Designing a nanobody against a Trm112 family protein

The target is a Trm112 family protein from Wenzhouxiangella sp. XN201, possibly a single domain of it.

Target sequence: MPDPLLDILVCPVSHEPLRPLEKRRLKALNQRIDSGDVQYVDHSDVTETARDALITRDDKVIYLVFDGIPVLLPDRGIGTTQFTDPL

Starting nanobody: QVQLVESGGGSVQAGGSLRLSCAASGSDDEFLLQAWFRQAPGKGREGVAVIFFKPYYADAVKGRFTISQDNAKNTLYLQMNSLKPEDTAMYYCAAVGEVSRPGSIFDPELYDYWGQGTQVTVSS

Here is the predicted structure of the unmutated complex.
Amino acid sequence: MPDPLLDILVCPVSHEPLRPLEKRRLKALNQRIDSGDVQYVDHSDVTETARDALITRDDKVIYLVFDGIPVLLPDRGIGTTQFTDPL
Amino acid sequence: QVQLVESGGGSVQAGGSLRLSCAASGSDDEFLLQAWFRQAPGKGREGVAVIFFKPYYADAVKGRFTISQDNAKNTLYLQMNSLKPEDTAMYYCAAVGEVSRPGSIFDPELYDYWGQGTQVTVSS
């Protein structure tokens, strides 16, 4: 089985390219996670902040990175449209 | 226009150490991948070390080489210890801001930006 840390992937839903979420926006996201105000696309709560994240080129979906491993699962995207005050 | 400039190459005897630097300019955004590749005469470019949130190494250099970055200086480093004659190669810095297709982080075709290279020569 290939080591997922040696392969890089695109968005699992849209196939949009992924890029790093810049640190200022990640800090803002983490503050909202800490406030309990962030949900994954399946409407479950995001309960853990992350040191890194990826975002689609079109700025629509964020994926968190834990321990250097991106969580690239369709139901673990964070839709950016949930934020009335954008990041 | 992103530019990558390597420095720190040279000649050393086996067992010696060198530290390579790669200064990046022209990018306002963080790179997704930053890497060192090398090419010996008559061979293809091979991946040496990559930062993708954390460091990854080719088997041939594990325990001897350390990749690191200084975000404040936009500089990527490769500390090379216990050098061997088989490490003799042109060393290239590479980077990419986003990935539009799946692939190995050691695959040179994933990388958009390349330096001109710095020569490392390790004598017996």
């Amino acid at each position: 089985m290939p080591d997922p840390l040696l392969d890089i992937l695109v968005c699992p839903v849209s196939h949009e390219p992924l890029r790093p979420l810049e640190k200022r926006r990640l800090k803002a996201l983490n503050q909202r996670i800490d406030s309990g105000d962030v949900q994954y696309v399946d409407h479950s709560d995001v309960t853990e902040t992350a040191r890194d994240a990826l975002i689609t080129r079109d700025d629509k979906v964020i994926y968190l990175v834990f321990d250097g491993i991106p969580v690239l699962l369709p139901d673990r995207g964070i839709g950016t449209t949930q934020f009335t005050d954008p990041l | 226009q992103v530019q990558l400039v390597e420095s720190g190459g040279g000649s050393v005897q086996a067992g010696g150490s060198l530290r390579l630097s790669c200064a990046a300019s022209g990018s306002d955004d963080e790179f997704l991948l930053q890497a060192w590749f090398r090419q010996a005469p008559g061979k293809g470019r091979e991946g040496v070390a990559v930062i993708f949130f954390k460091p990854y190494y080719a088997d041939a250099v594990k325990g001897r080489f350390t990749i690191s970055q200084d975000n404040a200086k936009n500089t990527l480093y490769l500390q090379m210890n216990s050098l061997k004659p088989e490490d003799t190669a042109m060393y290239y810095c590479a980077a990419v801001g986003e990935v539009s297709r799946p692939g190995s982080i050691f695959d040179p075709e994933l990388y958009d930006y390349w330096g001109q290279g710095t020569q490392v020569t390790v004598s017996s």

The site combines loops and strands. The target's loops supply Leu5 through Val10, Pro17, Arg57 and Asp67 through Pro70, while its strands supply Leu18, Arg19, Pro20, Asp52, Leu54 and Val65. Numbering runs sequentially along each chain rather than by an antibody scheme, and every edited residue is the binder's.

All structures and binding outcomes here are computed predictions, with no measurements behind them. Each round starts from the best design so far, called the working design, and is compared with it.

1. The edits are Leu32 to Ile and Leu33 to Trp in CDR1, with Phe52 to Lys and Phe53 to Arg in CDR2. The leucines touch target Pro20 and Ile8 respectively, Phe52 meets target Ile8 and Pro70, and Phe53 lies against target Asp52, Leu54, Val65 and Gly68. The predicted binding outcome is a large loss. No reliable pose emerges. Putting charges on a mostly nonpolar patch is a plausible cause, though any of the edits could contribute.

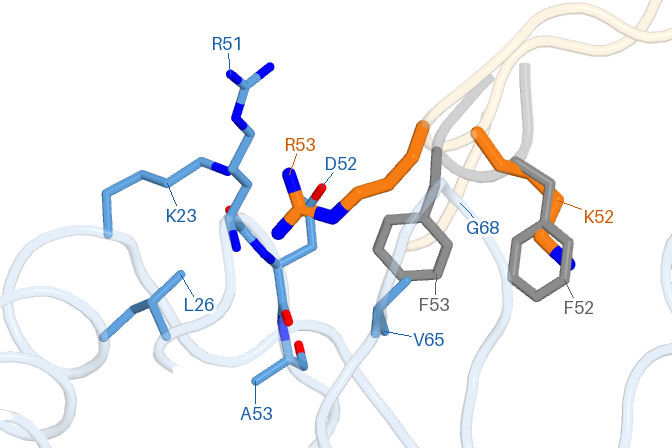
Phe52 to Lys and Phe53 to Arg are overlaid on the earlier pose near target Asp52, Val65 and Gly68, with old side chains gray, new ones orange and target residues blue. Each close-up shows one of several predicted models, with close polar atoms joined by dashes; the text goes by what most predictions agree on, which may be fewer bonds.

2. This round takes Arg101 to Lys and Pro102 to Lys in CDR3. Arg101 grazes target Ile8 and Val10, and Pro102 grazes target Ile8 and Leu9. The pair is expected to leave the complex about as strong, so the working design stays. Both lysines only brush target Ile8 and Val10, while binder Leu32 picks up target Leu9. These side chains probably contribute little either way.

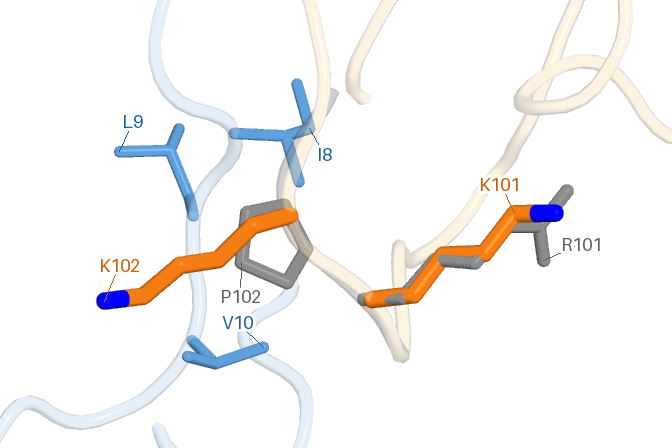
Arg101 to Lys and Pro102 to Lys are shown with target Ile8, Leu9 and Val10.

3. Next come Leu32 to Ile and Val99 to Glu, where the old residues rest on target Pro20 and Ile8 respectively. Carrying both, the modelled complex appears far less stable, and the binder cannot be placed with confidence. Burying a carboxylate against target Ile8 would be costly, but that edit is not tested alone.

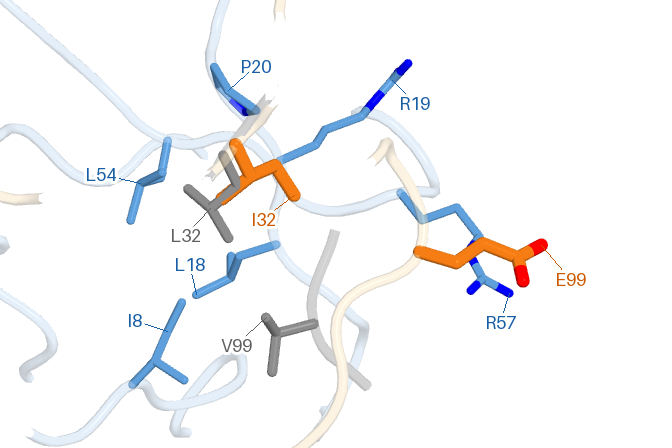
Leu32 to Ile and Val99 to Glu are overlaid on the earlier pose near target Ile8, Pro20 and Leu54.

4. CDR3 receives Val99 to Ile, Pro102 to Ser, Ile105 to Met and Phe106 to Tyr. Val99 touches target Ile8, Pro102 skims target Ile8 and Leu9, Ile105 has packing and a backbone hydrogen bond with target Leu6, and Phe106 has no lasting contact. The binder is predicted to be stronger and becomes the working design. Ile99 keeps target Ile8 and adds a backbone bond to target Leu18. Ser102 meets target Leu9 and hydrogen-bonds to the backbone of target Val10. Met105 keeps the old contacts and adds target Ile8, Tyr106 reaches target Leu6, and binder Leu32 gains target Leu54. Fuller packing and the new hydrogen bonds probably share the credit.

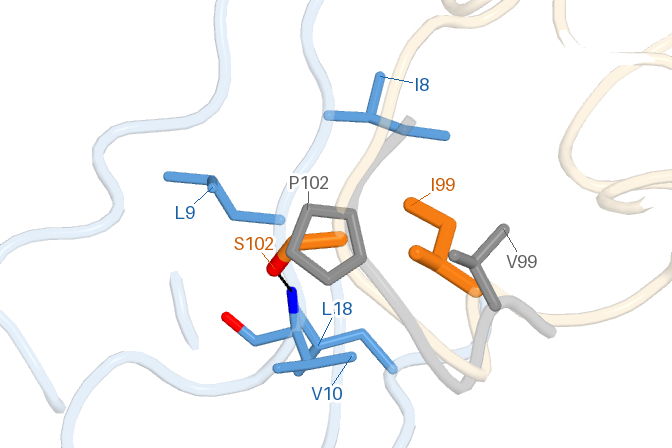
Val99 to Ile and Pro102 to Ser are shown with target Ile8, Leu9, Val10 and Leu18.

5. The edits are Ile99 to Val, Arg101 to Ser, Ser104 to Arg and Met105 to Ile. Ile99 holds target Ile8 and Leu18, Met105 holds target Leu6 and Ile8, and the other two skim the target's N-terminal loop. Against the working design, the computed outcome is a loss. Val99, Ser101 and Ile105 keep their predecessors' contacts, and Arg104 forms a salt bridge with target Asp7. However, binder Leu32 loses target Leu54 and binder Ser102 loses target Leu9, so the bridge apparently fails to repay the lost packing.

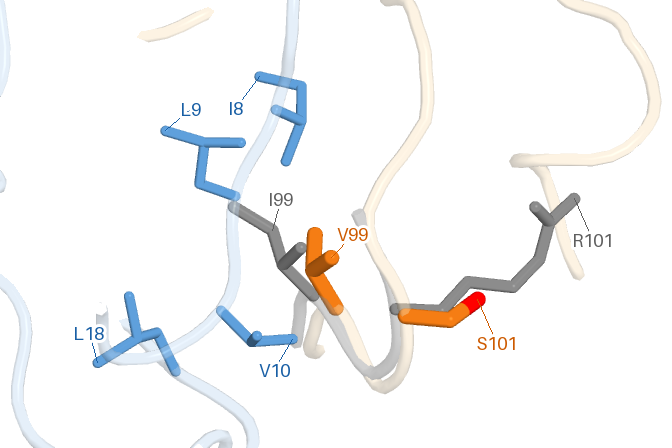
Ile99 to Val and Arg101 to Ser appear beside target Ile8, Val10 and Leu18.

6. This round combines Leu32 to Pro, Arg101 to Glu, Ser104 to Thr and Leu110 to Val. Leu32 sits on target Pro20 and Leu54, Leu110 sits on target Ile8, and the others make only glancing contact. The set is expected to weaken the complex greatly, and it yields no trustworthy pose. Proline may distort CDR1 and valine may fall short of target Ile8, but the effects cannot be separated.

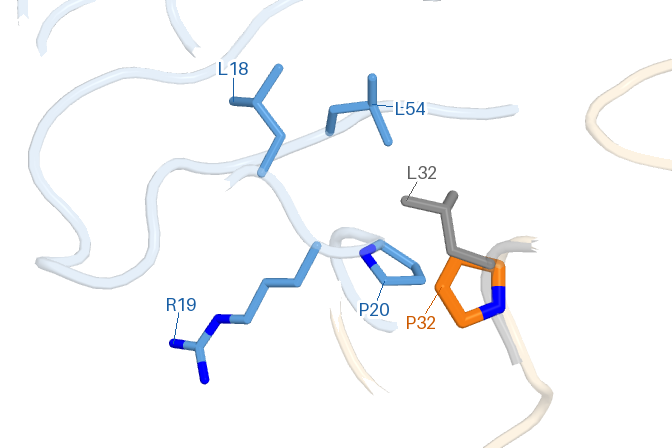
Leu32 to Pro is overlaid on the earlier pose near target Arg19, Pro20 and Leu54.

7. Here the edits are Leu32 to Glu, Gly97 to Lys, Ser104 to Ile and Tyr106 to Gly. Leu32 contacts target Pro20 and Leu54, and Tyr106 contacts target Leu6. Gly97 grazes target Arg19 and Pro20, and Ser104 grazes target Leu6 and Asp7. The modelled complex appears much less stable. Glu32 pairs with target Arg19, but the pose shifts and the other new residues make little contact. Binder Phe52 trades target Ile8 and Pro70 for Pro20, and binder Ile99 loses its backbone bond. Again, a salt bridge seems a poor exchange for nonpolar fit.

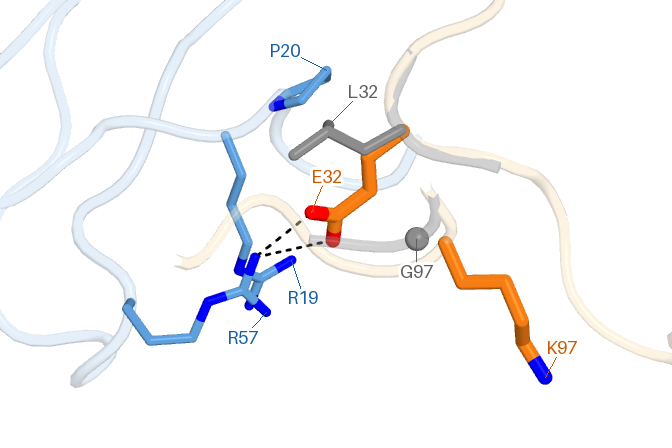
Leu32 to Glu and Gly97 to Lys appear near target Arg19, Pro20 and Arg57, with the old binder overlaid on the new pose.

8. Next are Phe53 to Lys, Ile99 to Val, Ser100 to Trp and Met105 to Leu. Phe53 covers the patch around target Leu54, Val65 and Pro70, Ile99 and Met105 both touch target Ile8, and Ser100 brushes target Val10, Pro17 and Arg57. The binder is predicted to be far weaker, with no dependable pose. Losing the aromatic ring and crowding in a tryptophan are both reasonable suspects.

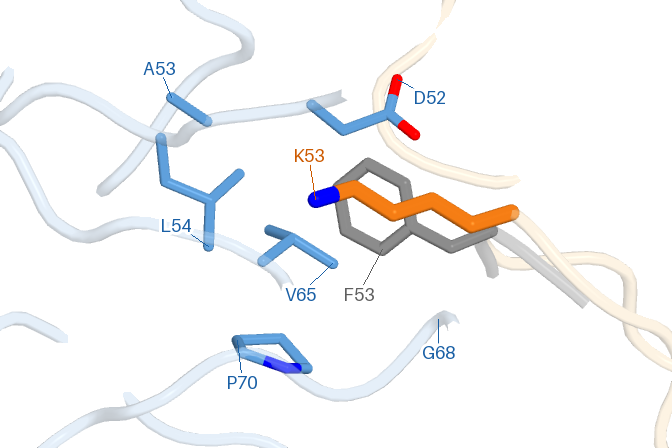
Phe53 to Lys is overlaid on the earlier pose near target Leu54, Val65 and Pro70.

9. The edits are Gly103 to Ser and Ser104 to Asn. Gly103 shares a backbone hydrogen bond with target Ile8, while Ser104 skims target Leu6 and Asp7. The predicted outcome is a gain, and both edits enter the working design. Ser103 keeps that bond, and Asn104 lightly touches target Leu6 and Ile8. The contacts do not explain the gain, although replacing glycine may steady the loop.

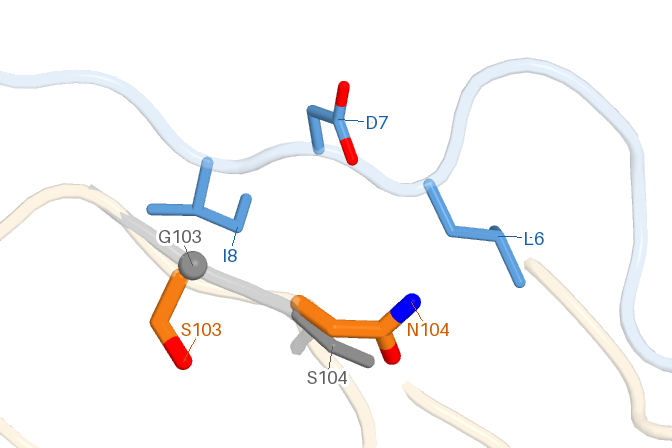
Gly103 to Ser and Ser104 to Asn are shown with target Leu6, Asp7 and Ile8.

10. This round pairs Leu32 to Phe with Asp59 to Ile. Leu32 rests on target Pro20 and Leu54, while Asp59 in CDR2 touches target Met1 and hydrogen-bonds to its backbone. The pair is expected to weaken the complex severely, and no convincing pose results. The ring may be too bulky at position 32, and isoleucine's side chain cannot hydrogen-bond.

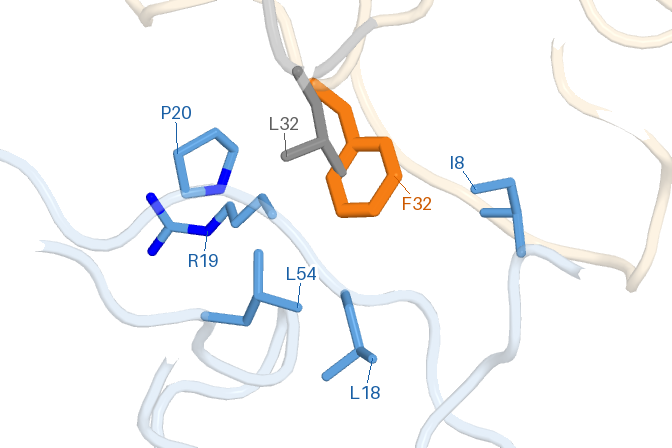
Leu32 to Phe appears beside target Arg19, Pro20 and Leu54.

11. Now come Leu33 to Phe and Phe53 to Tyr. Leu33 touches target Ile8, and Phe53 touches target Asp52, Leu54, Val65, Gly68 and Pro70. Carrying both, the computed complex appears far less stable, and its geometry is uncertain. Both edits add bulk, which suggests little spare room at one or both positions.

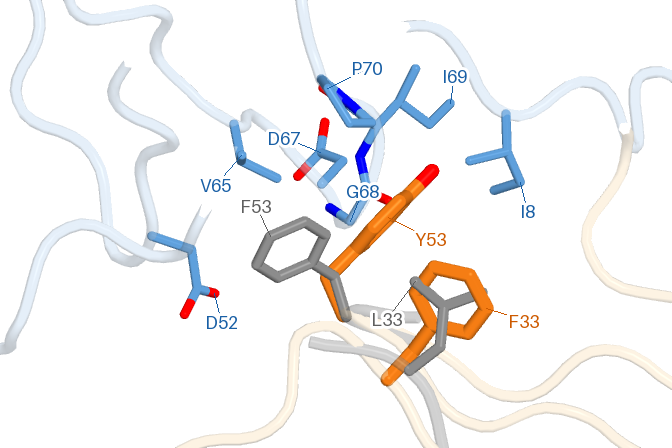
Leu33 to Phe and Phe53 to Tyr are overlaid on the earlier pose near target Ile8, Val65 and Pro70.

12. The single edit is Gly97 to His, at a CDR3 position that grazes target Arg19 and Pro20. The binder is predicted to be stronger, so His97 joins the working design. Histidine itself still only grazes those residues. Elsewhere, binder Ser103 gains a backbone bond to target Asp7 and binder Met105 settles against the same residue, while Met105 and binder Tyr106 let go of target Leu6. The benefit is probably indirect, through the shape of CDR3.

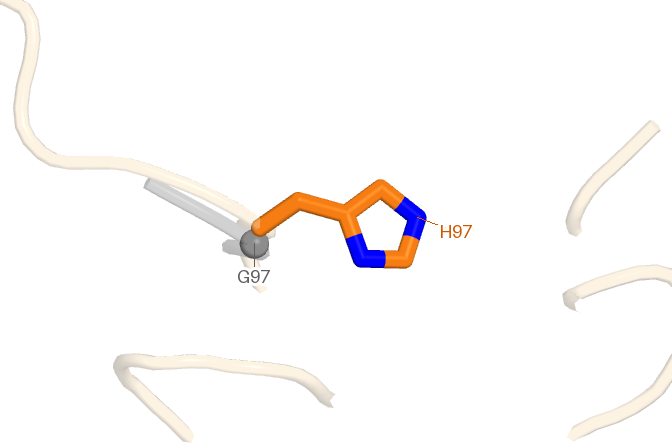
Gly97 to His is shown with no target residue close enough to draw.

13. This round changes only Leu32 to Arg, replacing the side chain on target Pro20 and Leu54. The computed outcome is a large loss, with no reliable pose. A long cation probably suits neither this nonpolar spot nor the neighbouring target Arg19.

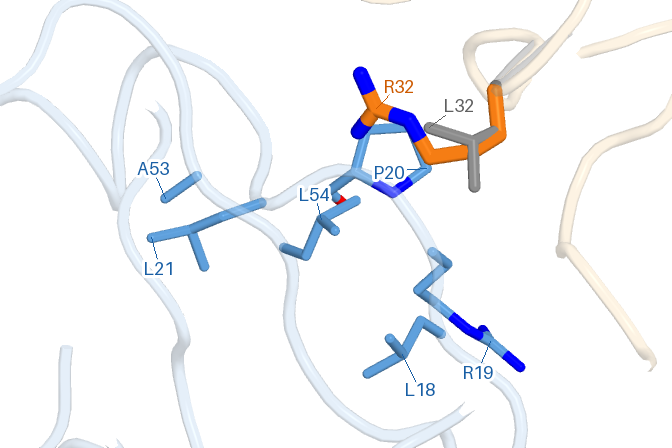
Leu32 to Arg is overlaid on the earlier pose near target Arg19, Pro20 and Leu54.

14. The edits are Leu32 to Met and Tyr57 to Ser. Leu32 meets target Pro20 and Leu54, while Tyr57 in CDR2 has no persistent target contact. Together they are expected to weaken the complex greatly. Met32 spreads over target Leu18, Arg19, Pro20 and Leu54, but binder Phe53 loses target Pro70 and CDR3 slips from target Asp7 back to Leu6. Methionine may displace its neighbours, or Tyr57 may have been supporting CDR2.

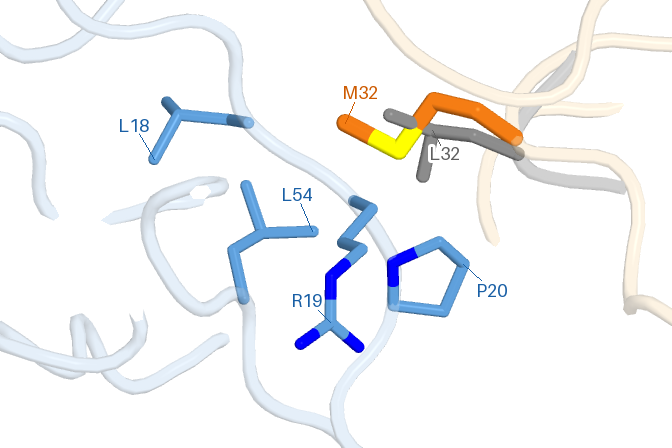
Leu32 to Met is shown with target Leu18, Arg19, Pro20 and Leu54.

15. Next are Glu98 to Tyr and Ser103 to Thr. Glu98 lies on target Pro17 and Arg19 and forms salt bridges with target Arg19 and Arg57. Ser103 makes backbone bonds to target Asp7 and Ile8. The modelled complex appears much less stable. Tyr98 touches the same partners without the bridges, and Thr103 loses the Asp7 bond. Those losses probably outweigh the binder's new contacts with target Leu6 and Val10.

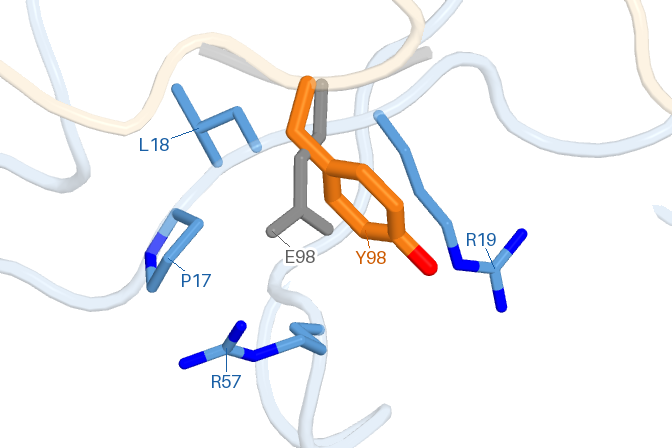
Glu98 to Tyr appears beside target Pro17, Arg19 and Arg57.

16. This round takes Leu32 to Ile and Ser100 to Ala. Leu32 touches target Pro20 and Leu54, and Ser100 touches target Pro17. The binder is predicted to be stronger and becomes the working design. Ile32 keeps both partners and adds target Arg19, while Ala100 stays on target Pro17. Either could improve the nonpolar fit without adding bulk. This also suggests that the accompanying edits drive the losses in rounds 1 and 3, though the background differs.

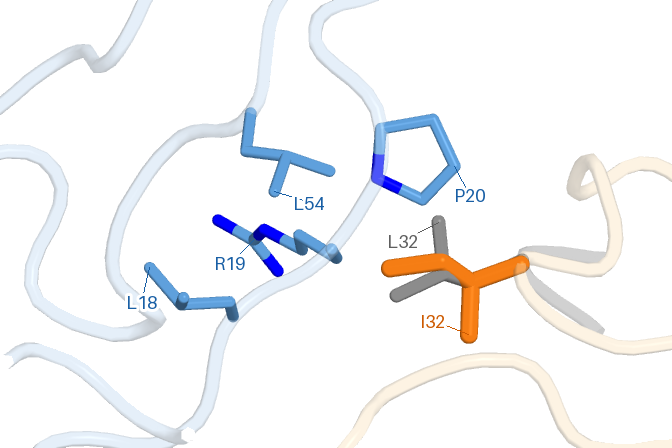
Leu32 to Ile is shown with target Arg19, Pro20 and Leu54.

17. The lone edit is Ser103 to Asp, where serine's backbone bonds to target Asp7 and Ile8. The predicted outcome is a large loss. Asp103 holds no lasting contact, binder Ser102 loses its bond to target Val10, and binder Met105 leaves target Asp7. Repulsion from that aspartate, or the cost of burying a charge, may pry the loops apart.

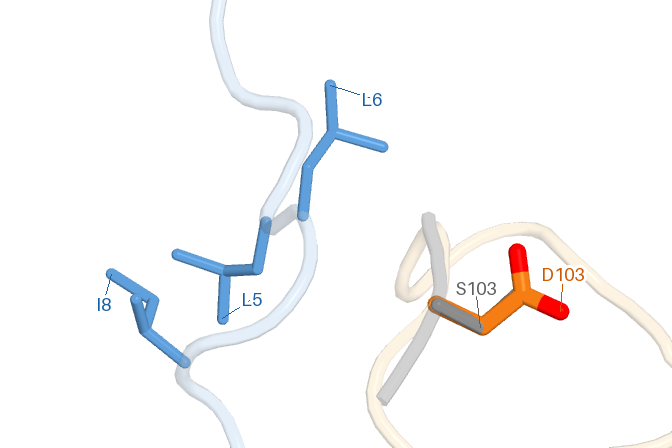
Ser103 to Asp appears beside target Leu5, Leu6 and Ile8.

18. The edits are Leu33 to Phe and Ser103 to Ala. Leu33 now only brushes target Ile8, while Ser103 bonds to target Asp7 and Ile8. The pair is expected to weaken the complex greatly. Phe33 presses on target Ile8 and Ala103 keeps only the Ile8 bond. Binder Phe53, Ser102 and Met105 lose their links to target Pro70, Val10 and Asp7 respectively. The ring may act as a wedge, or the serine hydroxyl may help shape CDR3.

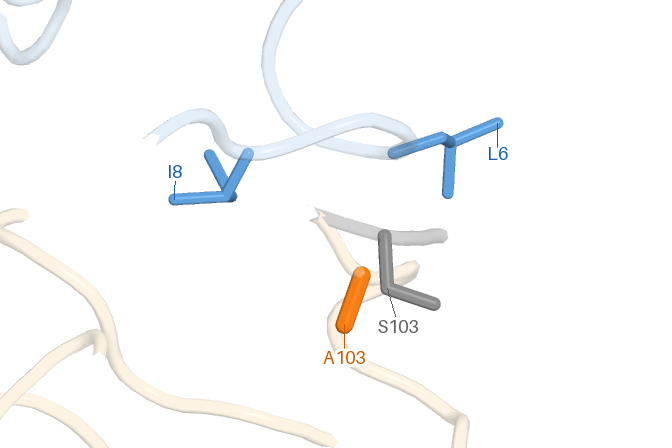
Ser103 to Ala is shown with target Leu6 and Ile8.

The best design overall comes from round 16. It carries Leu32 to Ile, Gly97 to His, Val99 to Ile, Ser100 to Ala, Pro102 to Ser, Gly103 to Ser, Ser104 to Asn, Ile105 to Met and Phe106 to Tyr. It is predicted to bind far better than the start, with a confidently modelled interface.

Final sequence: QVQLVESGGGSVQAGGSLRLSCAASGSDDEFILQAWFRQAPGKGREGVAVIFFKPYYADAVKGRFTISQDNAKNTLYLQMNSLKPEDTAMYYCAAVHEIARSSNMYDPELYDYWGQGTQVTVSS

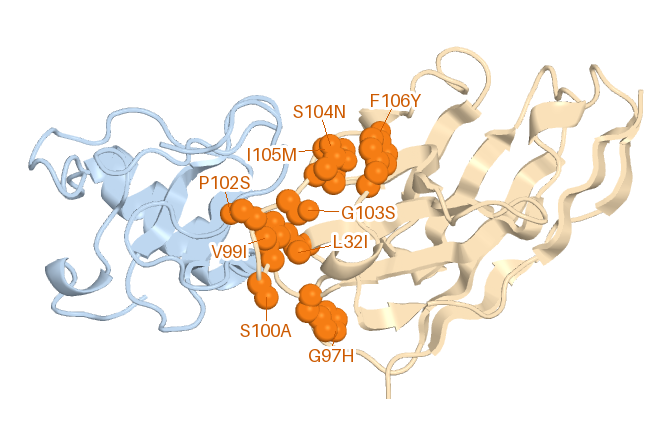
The whole final complex shows the target in pale blue and the binder in pale orange, with side chains that differ from the start as orange spheres.

For this target, the predictions favor close nonpolar packing together with backbone hydrogen bonds. Binder Phe52, Ile99, Met105 and Leu110 gather around target Ile8, and binder Phe53 covers target Leu54, Val65 and Pro70. Binder position 32 does best with Ile or Leu against target Pro20 and Leu54. In CDR3, the favored designs keep acidic Glu98 facing target Arg57, a small residue at 100, and serines at 102 and 103 along the target's backbone. Binder His97 appears to help indirectly.

The predictions most clearly disfavor Arg at binder position 32 and Asp at 103, each tested alone. Evidence from combined edits also argues against charges at binder positions 52, 53 and 99, aromatic rings at 32 or 33, and new salt bridges that come at the expense of existing packing.